# Mutating a nanobody against a plant Snf7 family protein

The target was an Snf7 family protein from Mesangiospermae.

Target sequence: MGNTEKLLNQIMELKFTSKSLQRQARKCNKDEKSEKLKVKKAIEKGNMDGARIYAENTIRKRTEQMNYLRLASRLDAVAARLDTQAKMFTINKSMSNIVNL

Starting nanobody, numbered sequentially along its chain: QVQLQESGGGLVQAGGSLRLSCAASGTLSSFQSMGWYRQAPGKERELVAGILRVGVTNYADSVKGRFTISRDNAKNTVYLQMNSLKPEDTAVYYCAVGREVGLFREEDYDYWGQGTQVTVSS

All structures and binding effects described here were computed, and only experiments could confirm them.

## The CDR2 and CDR3 loops on the target helices

Step 1 introduced V54Y in CDR2 and V101H in CDR3 of the nanobody, for a large predicted loss. V54 had rested against target E13, L14, T17 and L75, while V101 met target T17 and L21 and hydrogen-bonded through its backbone to Q24. The mutant could not be placed reliably. Larger, more polar rings may have fitted poorly where the valines sat, and the starting design remained the template.

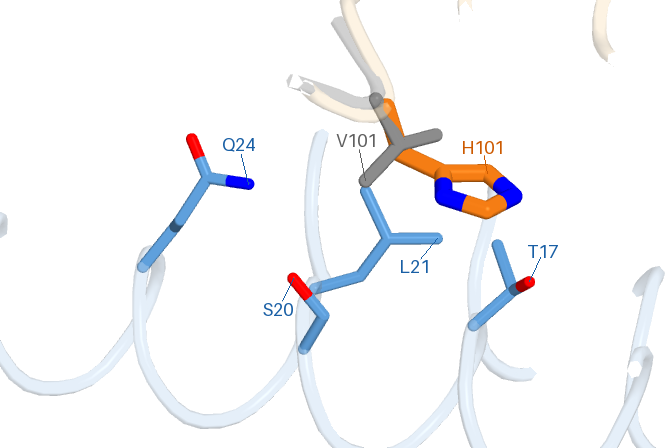
V101H laid onto the earlier pose near target T17, S20, L21 and Q24, with the old side chain gray, the new one orange and target residues blue. Throughout, dashed lines are the polar contacts of just the one model drawn; the discussion ignores those that don't recur across predictions.

Step 2 paired L52F in CDR2 with L103I in CDR3 and was predicted to boost binding. L52 had only grazed target L71, whereas the phenyl ring packed against it. I103 kept the leucine's contacts with target N67 and Y68 and added E64 and L71. Binder F104 also reached target L71, and the backbone of binder T57 bonded to target R74, although binder R105 lost its packing against target E64. Better burial of the hydrophobic target L71 was a plausible reason, and both mutations entered the template.

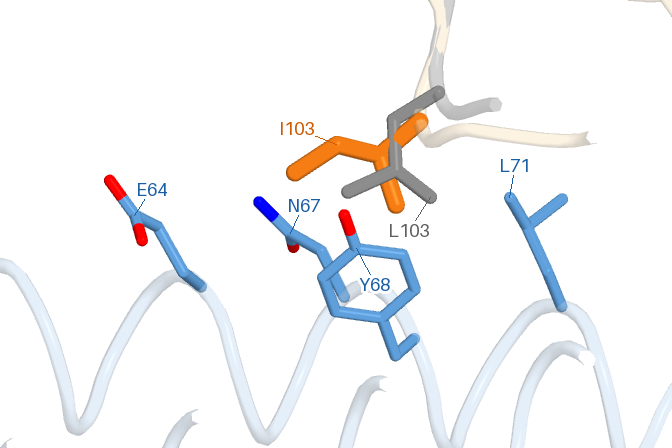
L103I with target E64, N67, Y68 and L71.

Step 3, G102S in CDR3, gave a poorer predicted binder. Glycine and serine alike only brushed target L21, Y68 and L71. Nearby, binder V101 gained contact with target S20, while binder R105 lost its hydrogen bond to target Y68. This suggested an indirect effect on the loop, and the template kept its glycine.

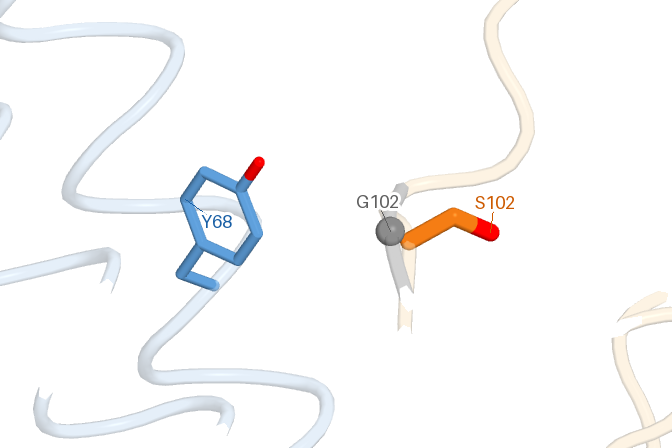
G102S beside target Y68.

Step 4 combined S33I in CDR1 with R105P in CDR3 and was predicted to diminish binding sharply. S33 had made no lasting contact, but R105 had supplied a salt bridge to target E64 and a hydrogen bond to Y68. No dependable pose emerged, and the pair was dropped. Proline can provide neither side-chain interaction and restricts the backbone, which made it the likelier cause, though its effect was not isolated.

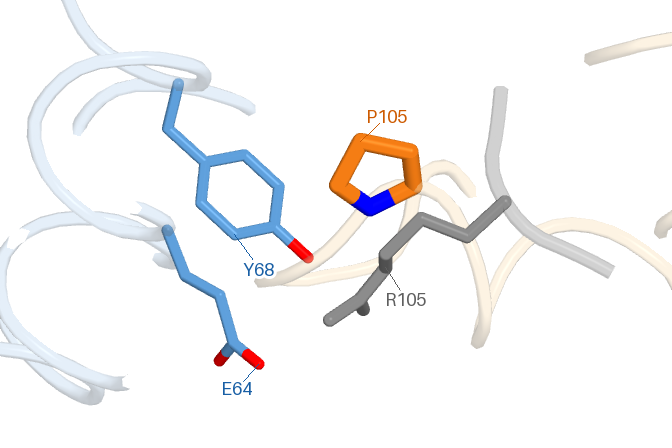
R105P laid onto the earlier pose, with target E64 and Y68.

In step 5, S33V and V101P produced a predicted gain. Binder position 33 still had no steady hold on the target. P101 kept the valine's packing against target T17 and L21 and made a backbone hydrogen bond to Q24, which the template had lacked at this stage. Binder F52 also gained contact with target L75. Proline may have steadied CDR3 in a useful shape, but V33 could have contributed from within the nanobody. Both were carried forward.

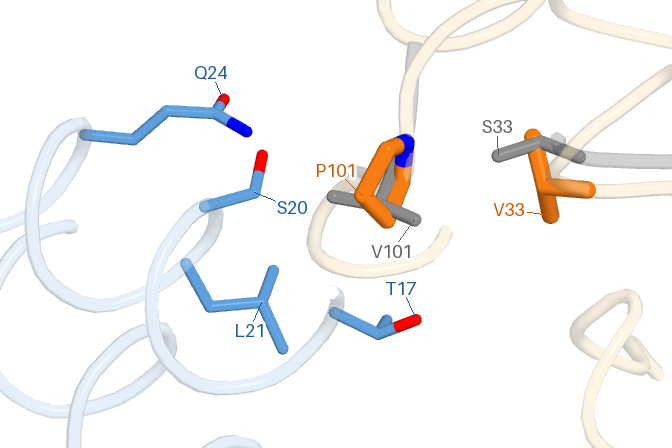
V101P and S33V, with target T17, S20, L21 and Q24.

## CDR2 near target E13 and L75

Step 6 made V54F and V56F in CDR2, leaving the nanobody much less likely to bind, by the model. F54 retained target E13 and L14 and added T17, while F56 retained target L75 and added L71. Binder F52 gained packing against target L71, but binder I103 lost target E64. The extra contacts did not explain the loss; perhaps the two rings crowded the interface. The valines stayed.

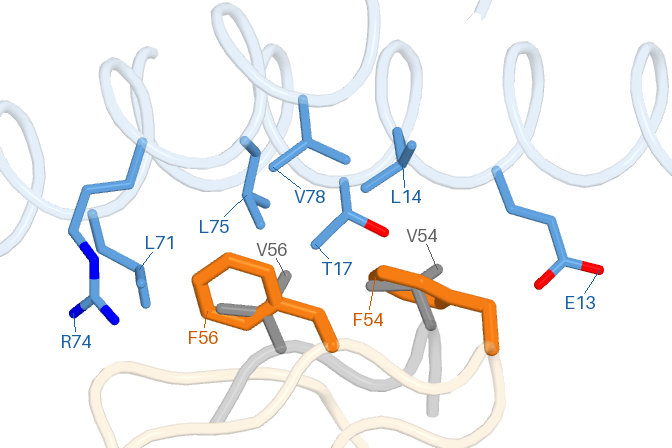
V54F and V56F among target E13, L14, T17, L71, R74, L75 and V78.

Step 7 changed one CDR2 residue, R53E, at a large predicted loss. The arginine had formed a salt bridge with target E13, whereas the glutamate found no stable partner. Binder P101 also lost its backbone bond to target Q24. As a lone mutation, this tied the loss to position 53, most likely because a negative charge replaced a positive one beside an acidic target residue. R53 was retained.

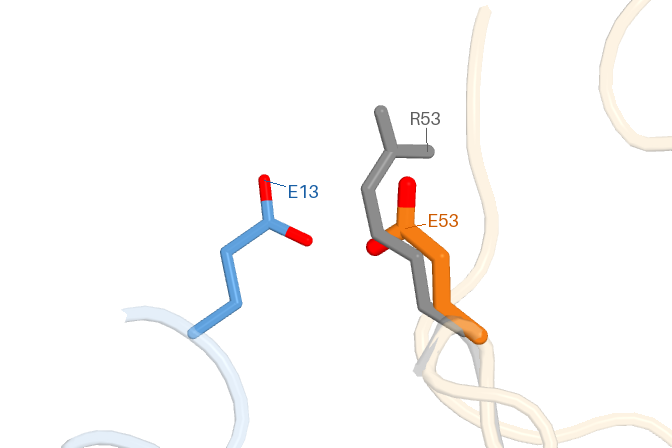
R53E beside target E13.

## The surface around target Y68 and L71

Step 8, V56I with I103V, was predicted to diminish binding. I56 touched target L75 just as the valine had. V103, one carbon smaller than isoleucine, held target N67 and Y68 but no longer reached E64 or L71. That reduced coverage seemed the more probable cause, and neither mutation was kept.

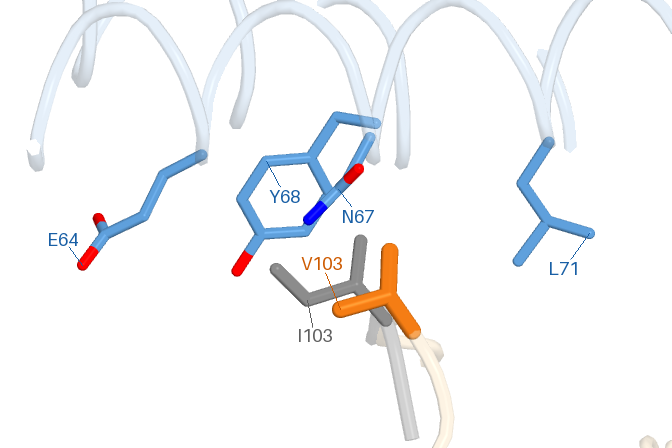
I103V with target E64, N67, Y68 and L71.

Step 9 brought together F52Y and F104L and yielded a far poorer predicted binder. F52 had lain against target L21 and L75, while the tyrosine met L71 instead. In CDR3, L104 lost the phenylalanine's contact with target L71, and neighbouring binder I103 lost it too. A hydroxyl may have been unwelcome among the target leucines, or the smaller residue at 104 may have loosened the loop. The template was unchanged.

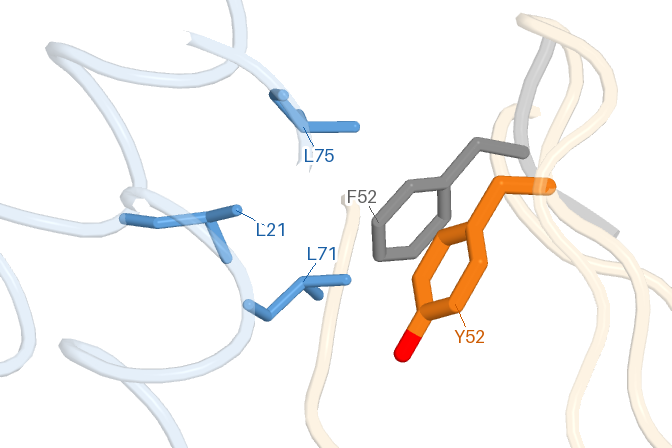
F52Y with target L21, L71 and L75.

Step 10 applied G102S to the template that now carried V33 and P101, and the result was a predicted gain. Like glycine, the serine merely skimmed target L21, Y68 and L71, but binder F52 gained packing against target T17 and L71. The contrast with step 3 showed that the effect depended on the surrounding sequence, possibly because the adjacent proline changed how the loop accommodated serine. S102 joined the template.

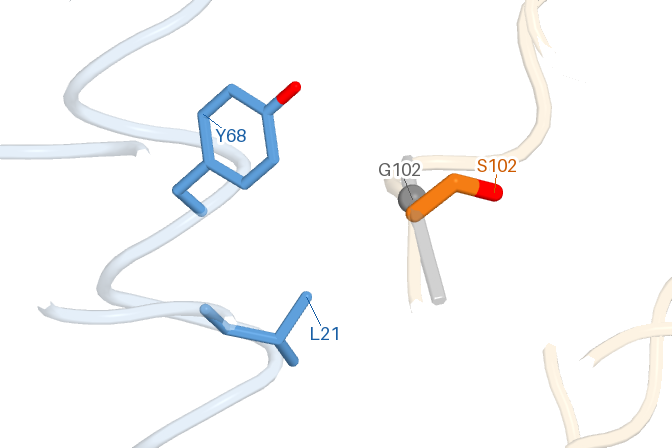
G102S with target L21 and Y68.

## The charged residues of the site

With N58I in CDR2 and R105H in CDR3, step 11 was predicted to diminish binding greatly. N58 had hydrogen-bonded to target R74, and R105 had both packed against target E64 and formed a salt bridge with it. The mutant had no trustworthy placement and was set aside. Isoleucine lacks a polar side chain, and histidine is shorter than arginine and mostly neutral, so either could have removed a useful interaction.

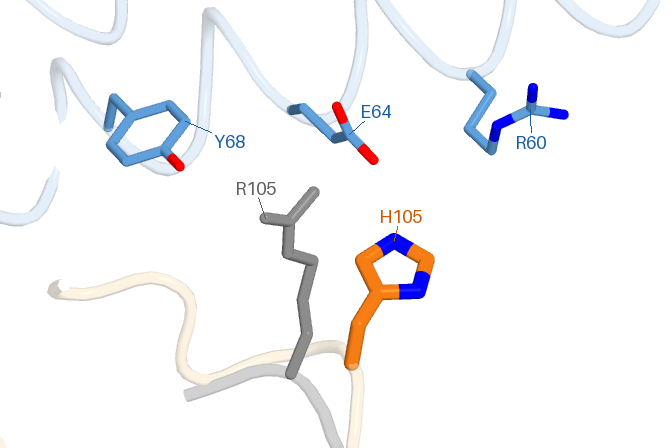
R105H laid onto the earlier pose, with target R60, E64 and Y68.

Step 12, S30R in CDR1, left predicted binding essentially unchanged. The serine had made no consistent contact, and the arginine formed a salt bridge with target E13. Binder R53 already paired with that glutamate in the template, so a second bridge may have offered too little to offset ordering a long side chain. The template kept S30.

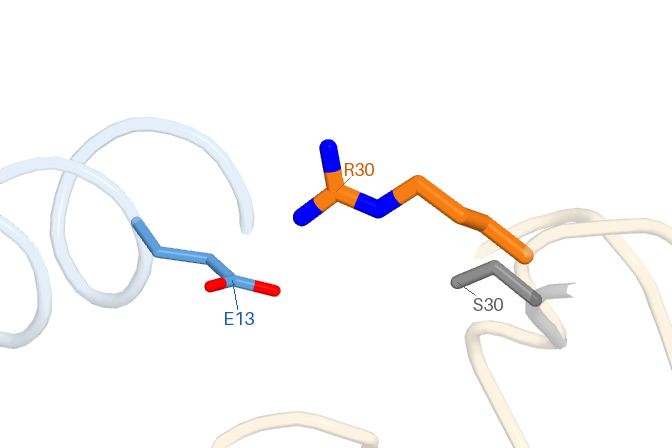
S30R beside target E13.

## The surface from target T17 and L21 to L75

Step 13 introduced V54I and P101M, and by the model the nanobody became far less likely to bind. V54 had contacted target E13 and L14. P101 had sat against target T17, S20 and L21, with its backbone bonded to Q24. The mutant's position was too uncertain to assign contacts, and it was discarded. Both replacements were hydrophobic, which pointed to added size or lost loop rigidity as the difficulty.

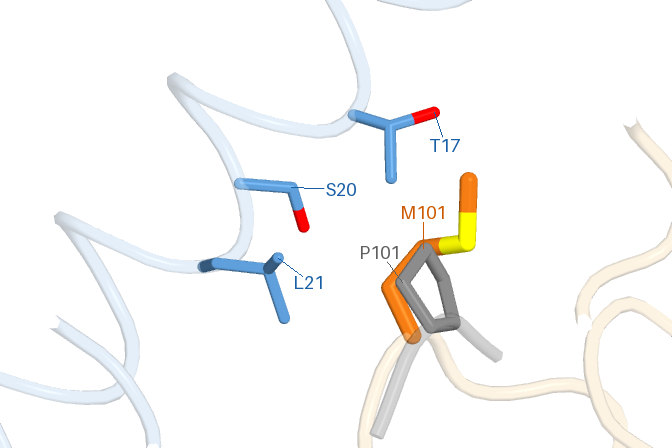
P101M with target T17, S20 and L21.

Step 14 restored two starting residues through F52L and P101V, giving a large predicted loss. F52 had spanned target T17, L21, L71 and L75, whereas leucine scarcely reached L71. V101 kept target S20 and L21 but lacked T17 and the bond to Q24. Binder I103 and F104 both lost target L71, although binder V54 picked up target L75. The ring and the proline appeared, between them, to support packing beyond their own positions, and both stayed.

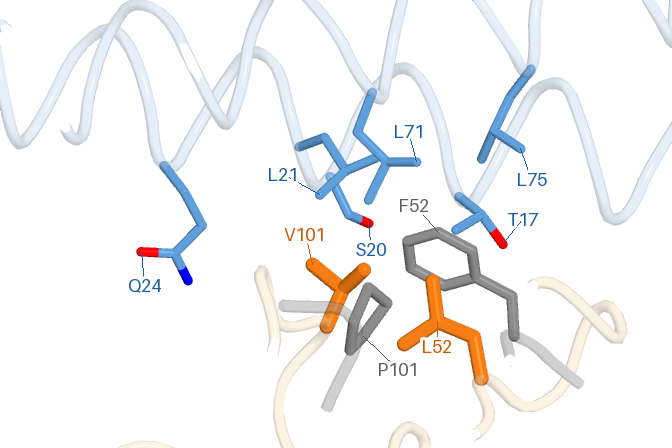
P101V and F52L, with target T17, S20, L21, Q24, L71 and L75.

In step 15, P101F and I103L made a much poorer predicted binder. P101 had covered the target stretch from T17 to Q24, and I103 the stretch from E64 to L71, but no convincing complex was found for the mutant. Leucine at 103 had allowed a defined pose in the starting design, so the bulky ring at 101 was the stronger suspect. Neither was adopted.

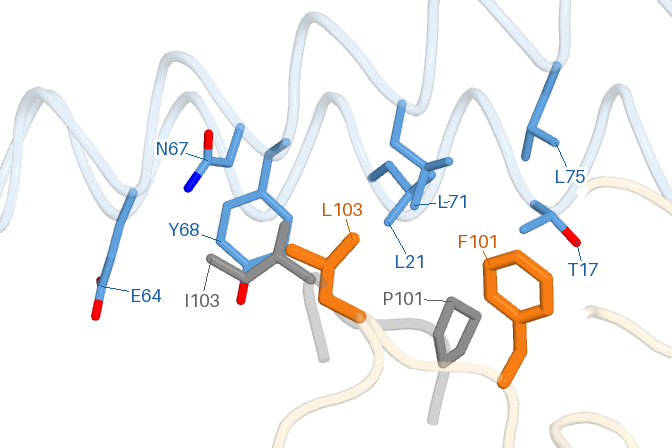
P101F and I103L, with target T17, L21, E64, N67, Y68, L71 and L75.

Step 16 joined F52N to R105Y and was predicted to diminish binding severely. Small, polar asparagine replaced the ring that had covered target T17, L21, L71 and L75, and neutral tyrosine replaced the charged partner of target E64. The model settled on no clear arrangement, plausibly because hydrophobic packing and charge pairing were removed together. The template stood.

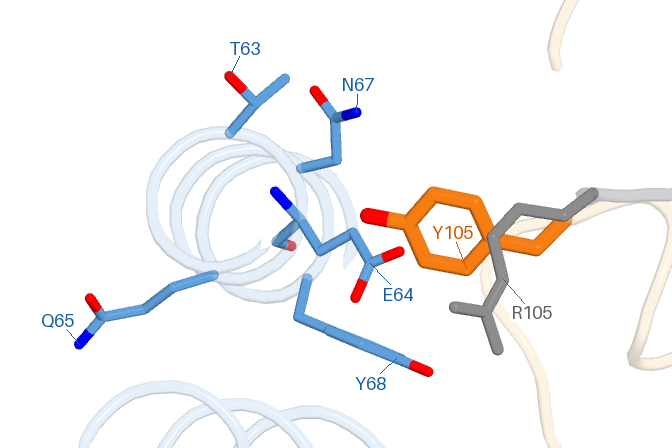
R105Y laid onto the earlier pose, with target T63, E64, Q65, N67 and Y68.

Step 17, V56L in CDR2 with Y109F in CDR3, gave a better predicted binder. L56 kept the valine's contact with target L75 and extended to R74, whose side chain offers a hydrocarbon stretch for packing. Neither residue at binder position 109 engaged the target steadily. Binder R105 also came close to target K61, a potentially repulsive pairing. Leucine's longer reach was the most visible explanation, though an indirect effect of F109 remained possible. Both entered the template.

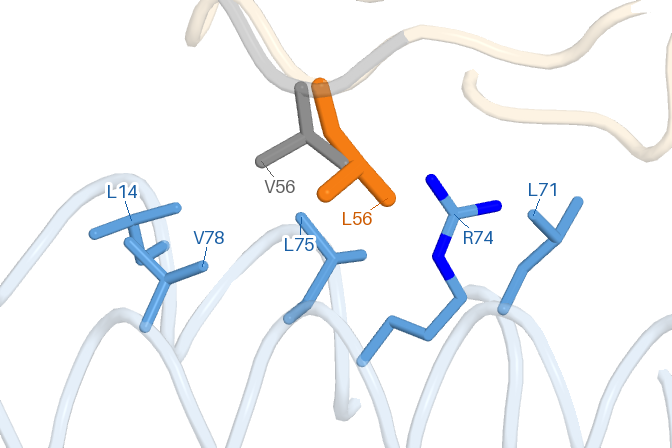
V56L with target L14, L71, R74, L75 and V78.

Step 18 made L56N and P101E, and a large predicted loss followed. L56 had leaned on target R74 and L75, and P101 on target T17, S20 and L21, with its backbone bond to Q24. The mutant could not be positioned with confidence and was not kept. An amide and an acid next to target leucines were probably costly to bury.

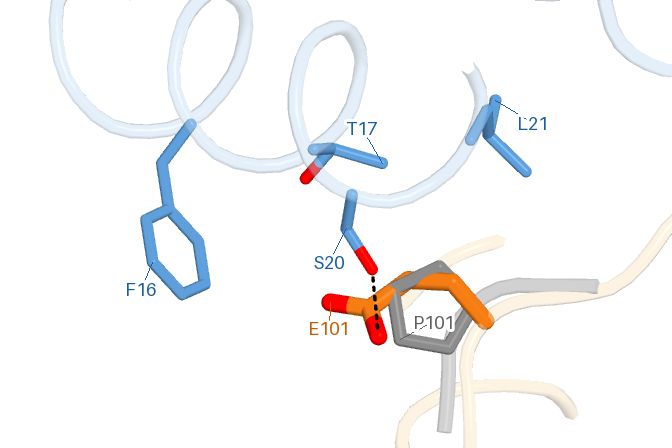
P101E with target F16, T17, S20 and L21.

## The whole interface

The best design was the template from step 17, carrying S33V, L52F, V56L, V101P, G102S, L103I and Y109F. It was a far better predicted binder than the start, with a confidently modelled interface.

Final sequence: QVQLQESGGGLVQAGGSLRLSCAASGTLSSFQVMGWYRQAPGKERELVAGIFRVGLTNYADSVKGRFTISRDNAKNTVYLQMNSLKPEDTAVYYCAVGREPSIFREEDFDYWGQGTQVTVSS

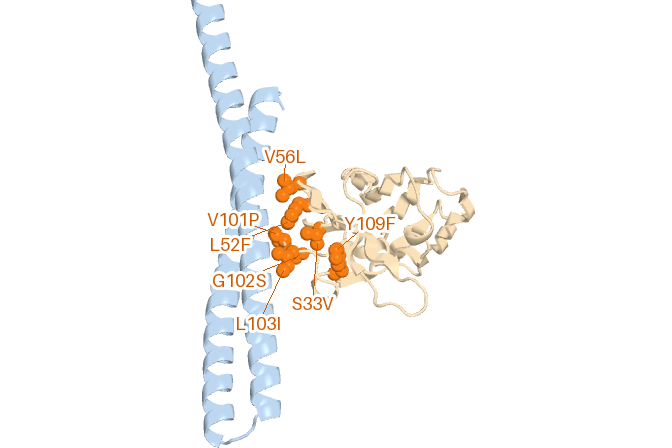
The final complex, with the target pale blue, the binder pale orange and the side chains that differ from the start as orange spheres.

The predictions favored closely fitted hydrophobic side chains over target L21, L71 and L75. On the binder, that meant phenylalanine at 52 and 104, isoleucine at 103, leucine at 56, a small valine at 54 beside target L14, and a compact proline at 101. Most were tested in pairs, so their individual shares remained uncertain. Serine at 102 helped only once V33 and P101 were present.

Around this core, the favored designs kept binder R53 opposite target E13 and binder R105 opposite target E64, along with backbone hydrogen bonds from binder T57 and P101 to target R74 and Q24, respectively. A further salt bridge to target E13 brought no clear benefit. The predictions argued against replacing either arginine, enlarging binder position 54 or 101, trimming 103 or 104, or placing polar side chains at 52, 56 or 101.